Mutating an antibody Fv against a helix-hairpin-helix protein

The target is a helix-hairpin-helix domain-containing protein from the Terrabacteria group: MALPEQLPPPPQEDRVLDPRVNINTASAELLVTLPGIGPVLAERIIAYREEHGHFTALEDLLQVSGIGEKKLAALEDFIRVE

The starting Fv, with its heavy chain (HC) and light chain (LC) each numbered sequentially: VH: QVQLQESGPGLVKPSETLSLTCTVSGGSVSTSGYYPGWIRQPPGKGLEWIGSILAEGLTLYNPSLKSRVTISVDTSKNQFSLKMNSMTAADTAVYYCARLRIWFDYDDDSKPSRFFDYWGQGTLVTVSS VL: QSALTQPPSVSGAPGQRVAISCTGSSANIGPWNAVHWYQQLPRTAPKLLIYGNSKRASGVPDRFSGSQSGTSASLVITGLQPEDEADYFCQSADYRTRSAVFGTGTKVTVL

Folding the sequences together gives this model.
Amino acid sequence: MALPEQLPPPPQEDRVLDPRVNINTASAELLVTLPGIGPVLAERIIAYREEHGHFTALEDLLQVSGIGEKKLAALEDFIRVE
Amino acid sequence: QVQLQESGPGLVKPSETLSLTCTVSGGSVSTSGYYPGWIRQPPGKGLEWIGSILAEGLTLYNPSLKSRVTISVDTSKNQFSLKMNSMTAADTAVYYCARLRIWFDYDDDSKPSRFFDYWGQGTLVTVSS
Amino acid sequence: QSALTQPPSVSGAPGQRVAISCTGSSANIGPWNAVHWYQQLPRTAPKLLIYGNSKRASGVPDRFSGSQSGTSASLVITGLQPEDEADYFCQSADYRTRSAVFGTGTKVTVL
């Protein structure tokens, strides 16, 4: 059966996309959707990953000025590192 | 001046799907910092947020409605839409489309403001057999 | 998800001051969520009145003011006028779900 025509998959009834924000790829506009993150902190997150490379663990966010333990705890359910 | 207008059926039978469209004029549905939203108000009662589409397609829903609601955007028509499955009499309400704005005070970067600055006129949807 | 608590009604004579409270949990009103206010005249859509706790929307008279302290917010109307008779809703969020959350609404009656 050479090259069978592939039908598009049926529409997904209840597709749940991962709502977590990838901090390594997110734009500033997406980053500001996170609790406690405004334009200044979003710019700092982007500057950090551009200077030091991708975040490898959620705890690396503590290296970003203005992100402490309390803010990281509020973020952890909404972010991913990939 | 941005304007929003709801369109769709005013009557839906129990168990069927509601489908509403919001047409945006005087601005773009995809303007940065401004996002689609849906809110409803049962007659004589308060406002209930249904859901919003944010940056990069991030879509957030009221947790109590999430299992039966879908919001989508059609940028080529400058429209966004609401679908709500399994309608019941409890879903009878005025449905509003609105524009969510995300605003920040530079003196308080940690306290964003997310509010609805423009609203459609609302459309009454009645669920009745 | 819980609504923010508002008094069902307040009233005042023309020229008087009325205040409307809005109370939520620390997830609703606090360091990461501002409070906004809407006026809804009879049979109309809500209209933005106050955003960011205290900023007036364009065209809103300065007799409307807002404030936030702790887990509560307040809308104050001074110099009450007959056209202020409306329903008023506060709105904030729940940062745990990133949901928008409205208050229960307050009817202002001008005597």

All structures and outcomes here are computed predictions, and none has been confirmed by experiment.

1. What do HC Ser110Asp and HC Pro112Thr, both in CDR-H3, do to the starting design? Result: Predicted affinity increases, and this mutant becomes the running best. HC Ser110 only grazes target Gly36 and Lys71, whereas the negatively charged aspartate forms a salt bridge with that lysine. Neither proline nor threonine at HC 112 touches the target steadily. The salt bridge is a plausible source of the gain, though the two mutations are not tested apart.

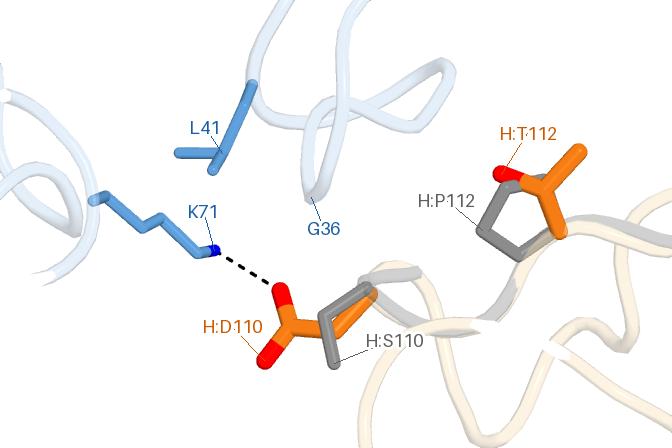
HC Ser110Asp and Pro112Thr, with old side chains in gray, new ones in orange, and target Gly36, Leu41 and Lys71 in blue. Here and below, any dashes link polar atoms that lie close in one sampled model; some don't hold up in repeat predictions, and the text doesn't count them.

2. How does the design fare with HC Leu58Tyr in CDR-H2, LC Trp32Leu in CDR-L1 and LC Arg98Lys in CDR-L3? Result: It is far inferior by the score. In the running best, HC Leu58 rests on target Pro19, Leu30 and Thr33, LC Trp32 covers target Gly36, Lys71 and Ala74, and LC Arg98 reaches target Thr33 and Phe78. The mutant cannot be placed reliably, so losing the broad tryptophan ring is only one possible cause.

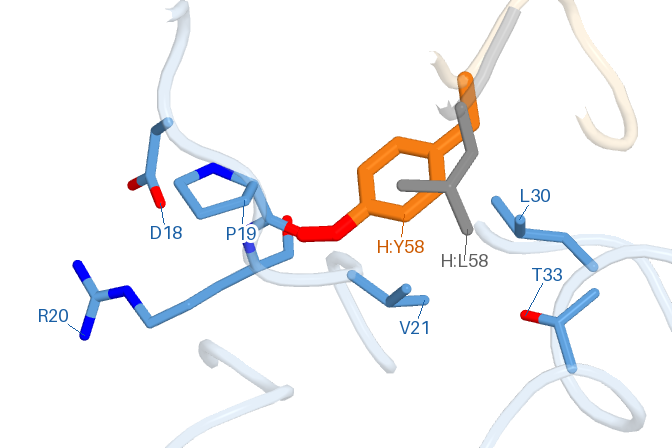
HC Leu58Tyr beside target Pro19, Leu30 and Thr33.

3. What follows from HC Ala55Gly in CDR-H2, together with HC Asp110Glu and LC Arg98Tyr? Result: Predicted affinity decreases sharply. Glycine removes the methyl group from a residue lying against target Glu29 and Leu30, glutamate lengthens the partner of target Lys71, and tyrosine replaces an arginine that hydrogen-bonds to target Thr33. No dependable complex emerges to show which change matters most.

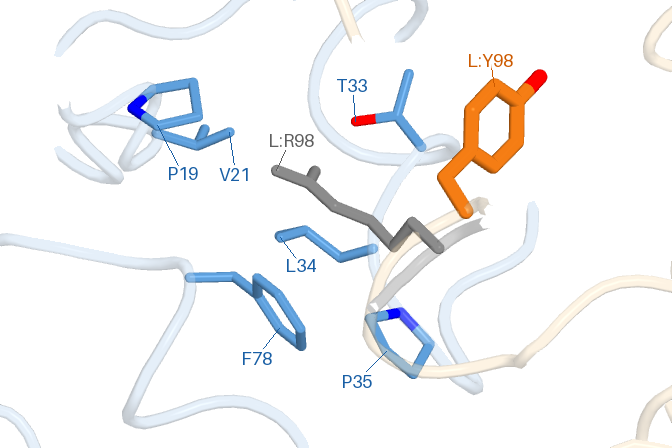
LC Arg98Tyr, laid onto the running best's pose, near target Thr33, Pro35 and Phe78.

4. What if HC Leu54Asn in CDR-H2 accompanies HC Asp109Leu and Arg114Thr in CDR-H3? Result: By the score, this mutant is far inferior. HC Asp109 hydrogen-bonds to the target backbone at Gly38, Val40 and Leu41, around the start of a helix, where exposed amides generally welcome a carboxylate. A leucine side chain cannot accept such bonds. HC Leu54 and Arg114 both contact target Thr33, however, and with the mutant's placement uncertain, the cause may be shared.

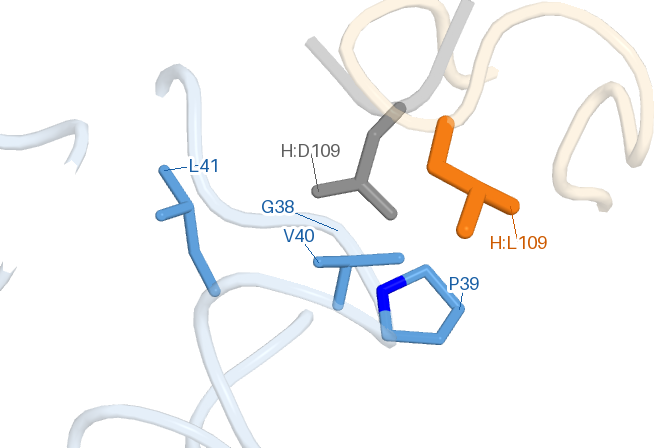
HC Asp109Leu, laid onto the running best's pose, with target Gly38, Pro39, Val40 and Leu41.

5. What is the effect of HC Asp110Glu, HC Arg114Ser and LC Arg98Asn? Result: There is a large decrease in predicted affinity. In a shifted pose, HC Glu110 keeps the charge but loses the salt bridge to target Lys71, suggesting that geometry matters too. The short HC Ser114 has no stable contact, and LC Asn98 still touches target Phe78, but neither keeps arginine's hydrogen bond to target Thr33.

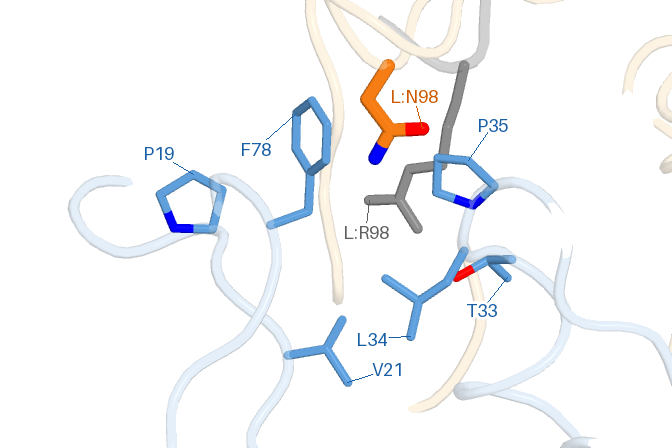
LC Arg98Asn among target Pro19, Thr33, Pro35 and Phe78.

6. How does a mutant with HC Tyr35His in CDR-H1, HC Leu58Phe and HC Arg114Tyr compare? Result: It is inferior to the running best by the score. HC His35 lacks tyrosine's hydrogen bond to target Glu29, and HC Tyr114 lets go of target Thr33. As the binder shifts, the larger HC Phe58 reaches target Arg20 and Val21 but also leaves Thr33. The added packing apparently fails to repay the lost hydrogen bonds.

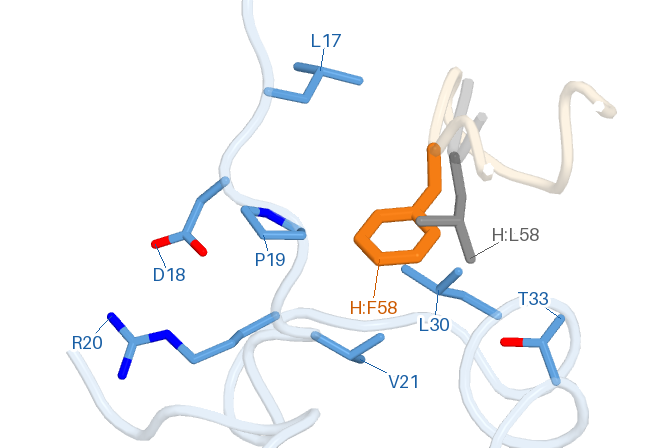
HC Leu58Phe with target Pro19, Arg20, Val21, Leu30 and Thr33.

7. What happens with HC Ser32Pro in CDR-H1 and HC Leu54Ile and Glu56Asp in CDR-H2? Result: Predicted affinity decreases steeply. Beforehand, HC Ser32 hydrogen-bonds to target Glu29, HC Leu54 leans on target Thr33, and HC Glu56 bonds to the side chain and backbone of target Ser27. Proline has no hydroxyl, isoleucine branches earlier and aspartate has less reach. Any of these could matter, but there is no trustworthy pose to check.

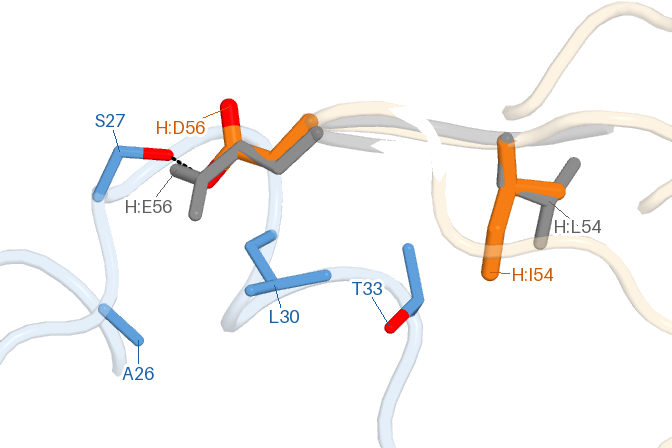
HC Glu56Asp and Leu54Ile near target Ala26, Ser27, Leu30 and Thr33.

8. Where does pairing HC Ser32Asp with HC Ala55Pro lead? Result: The pair is inferior by the score. HC Asp32 replaces a hydrogen bond to target Glu29 with a nearby like charge, while HC Pro55 keeps alanine's contacts with target Glu29 and Leu30. Repulsion may contribute in this setting, although the pose also moves, separating HC Leu58 from target Thr33 and breaking that threonine's bond to LC Arg98.

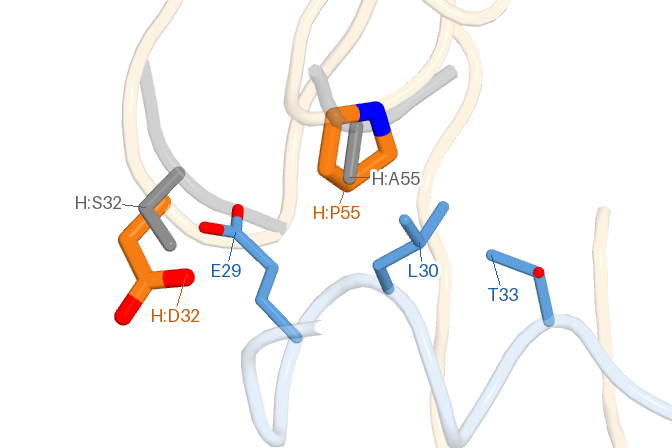
HC Ala55Pro and Ser32Asp beside target Glu29, Leu30 and Thr33.

9. What about HC Ser32Asp with HC Phe104Met in CDR-H3? Result: Predicted affinity decreases. The aspartate again sits close to target Glu29. Methionine preserves the nonpolar contacts with target Val32 and Pro39 but misses Gly38, and in the shifted complex HC Arg114 no longer lies against target Thr33. Sharing HC Ser32Asp with the previous mutant makes it a suspect, but neither tests it alone.

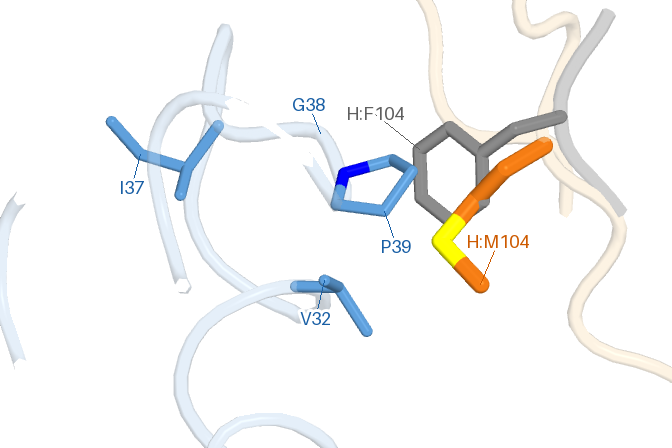
HC Phe104Met with target Val32, Ile37, Gly38 and Pro39.

10. How do HC Tyr35Trp, Ala55Gly and Glu56Lys change things? Result: The design becomes far inferior by the score. HC Lys56 reverses the charge and gives up the hydrogen bonds to target Ser27, while HC Trp35 and Gly55 only brush target Glu29. The binder moves, and HC Ser32 and Gly33 lose their bonds to that glutamate too. Loosening of this whole patch probably explains the drop.

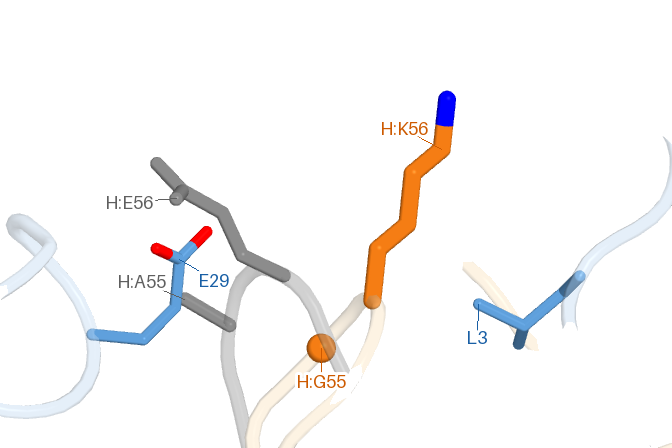
HC Glu56Lys and Ala55Gly with target Leu3 and Glu29, the old binder laid onto the new pose.

11. What comes of combining HC Ala55Pro and HC Phe104Met? Result: Predicted affinity is essentially unchanged, so the first mutant remains the running best. HC Pro55 retains target Glu29 and Leu30, and HC Met104 trades target Gly38 for Ala28. A shift brings new packing, including HC Tyr106 on target Pro39, but costs hydrogen bonds from HC Ser32 and Asp109. Gains and losses seem to cancel.

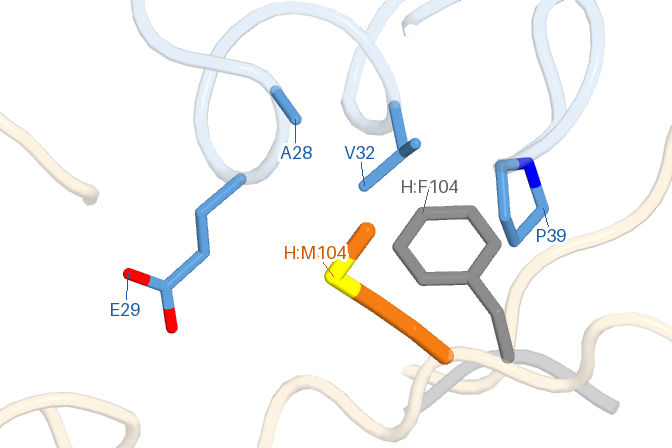
HC Phe104Met with target Ala28, Glu29, Val32 and Pro39, the old binder laid onto the new pose.

12. How does the design respond to HC Ala55Thr and HC Arg114Ile? Result: Its predicted affinity decreases greatly. Threonine puts a branched, polar group where alanine meets target Glu29 and Leu30, and isoleucine's side chain cannot reproduce arginine's hydrogen bond to the backbone of target Thr33. Both explanations are tentative, because the modelled complex is too uncertain to interpret.

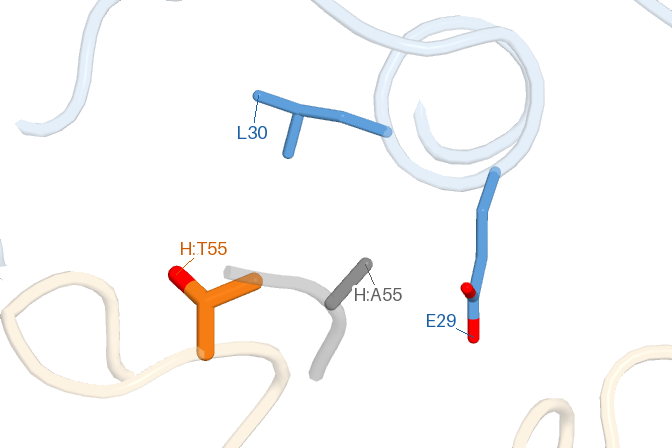
HC Ala55Thr, laid onto the running best's pose, beside target Glu29 and Leu30.

13. What do HC Gly33Tyr in CDR-H1, HC Leu58Val and LC Arg96Gly in CDR-L3 bring? Result: This mutant proves far inferior by the score. HC Tyr33 lies against target Glu29 and Val32 but lacks glycine's backbone hydrogen bond. The smaller HC Val58 reaches only target Leu30, and the altered pose detaches HC Arg114 from target Thr33. LC 96 hardly meets target Phe78 either way, so the HC losses seem the likelier cause.

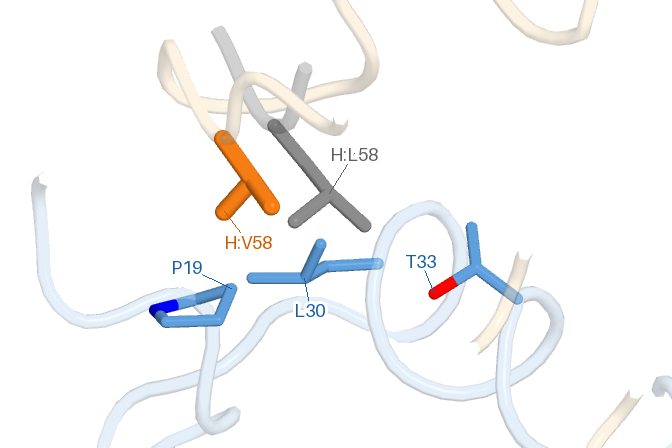
HC Leu58Val near target Pro19, Leu30 and Thr33.

14. What if HC Ala55Pro and HC Phe104Met are joined by LC Ala93Val in CDR-L3? Result: The mutant is superior by the score, and all three mutations enter the running best. HC Pro55 sits on target Glu29 and Leu30, and HC Met104 on target Val32 and Pro39. The pose adjusts, shedding some contacts with target Thr33 and Gly38, while HC Thr112 gains a hydrogen bond to the backbone of target Val32 and HC Tyr106 meets target Pro39. Only LC Ala93Val separates this from the neutral mutant 11, so it makes the difference here. With no steady target contact, it presumably acts indirectly, perhaps by supporting the loops.

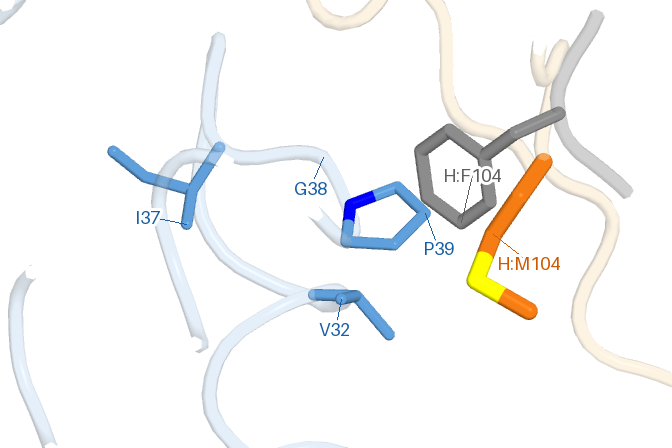
HC Phe104Met beside target Val32, Gly38 and Pro39.

15. What is the outcome of HC Ser32Asp, HC Tyr106Glu in CDR-H3 and LC Pro31Asp in CDR-L1? Result: Predicted affinity increases, and the running best takes on all three. HC Asp32 exchanges a hydrogen bond for a like charge near target Glu29, HC Glu106 abandons target Pro39, and LC 31 has no lasting contact before or after. The pose shifts, but the contacts do not explain the gain. HC Ser32Asp, present in two inferior mutants, is evidently acceptable in this combination.

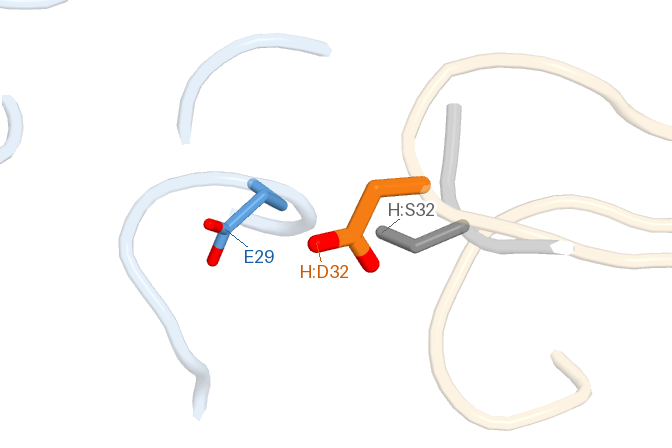
HC Ser32Asp with target Glu29, the old binder laid onto the new pose.

16. How do HC Pro55Lys, HC Asp110Tyr and LC Arg96Trp fare? Result: Together they are inferior by the score and are not kept. The binder adopts a different pose, with LC Trp96 against target Asp77 and Phe78. HC Lys55 keeps target Glu29 but loses Leu30 and Thr33, and HC Tyr110 lies along target Lys70 and Lys71 without a salt bridge. The new aromatic contacts seem insufficient to offset those losses.

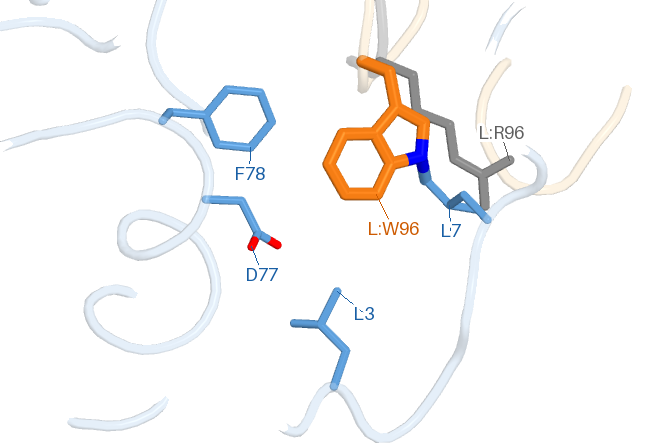
LC Arg96Trp with target Leu3, Leu7, Asp77 and Phe78, the old binder laid onto the new pose.

The overall best is mutant 15, far superior to the starting design by the score and with a confidently predicted interface. It carries HC Ser32Asp, Ala55Pro, Phe104Met, Tyr106Glu, Ser110Asp and Pro112Thr, plus LC Pro31Asp and Ala93Val.

Its sequence is: VH: QVQLQESGPGLVKPSETLSLTCTVSGGSVSTDGYYPGWIRQPPGKGLEWIGSILPEGLTLYNPSLKSRVTISVDTSKNQFSLKMNSMTAADTAVYYCARLRIWMDEDDDDKTSRFFDYWGQGTLVTVSS VL: QSALTQPPSVSGAPGQRVAISCTGSSANIGDWNAVHWYQQLPRTAPKLLIYGNSKRASGVPDRFSGSQSGTSASLVITGLQPEDEADYFCQSVDYRTRSAVFGTGTKVTVL

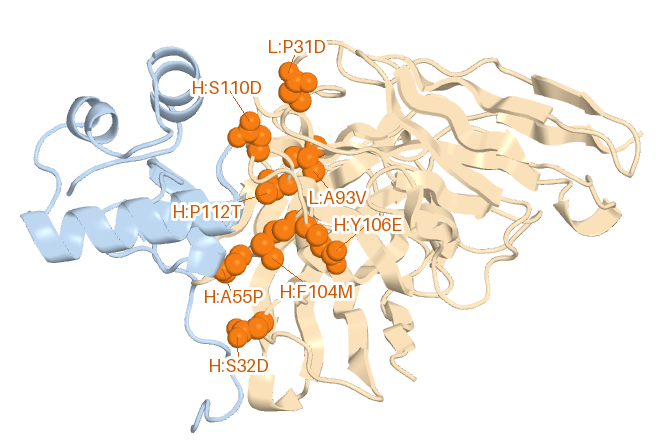
The whole final complex, with the target in pale blue, the binder in pale orange and side chains that differ from the start as orange spheres.

What does this target want from a binder? The predictions favor a CDR-H3 with well-placed polar groups: HC Asp109 against the target backbone from Gly38 to Leu41, HC Asp110 paired with target Lys71, and HC Thr112 and Arg114 bonded to the backbone of target Val32 and Thr33. In CDR-H2, they favor a glutamate at HC 56 that reaches target Ser27.

Around these bonds, the favored packing is largely nonpolar. Leucines at HC 54 and 58 and a compact alanine or proline at HC 55 cover target Pro19, Leu30 and Thr33, while methionine or phenylalanine at HC 104 meets target Val32 and Pro39. LC Trp32 spans target Gly36 and the helix bearing Lys71, LC Tyr95 rests on target Pro35, and LC Arg98 engages target Pro19 and Phe78. Valine at LC 93 shows that a residue without steady contact can also raise predicted affinity.

The predictions argue against replacing HC Arg114, Glu56, Leu58 or Asp110, or LC Arg98, even with similar residues, and against trading hydrogen bonds or the salt bridge for aromatic bulk. Because the mutations come in groups, these cautions describe combinations more firmly than they describe any single residue.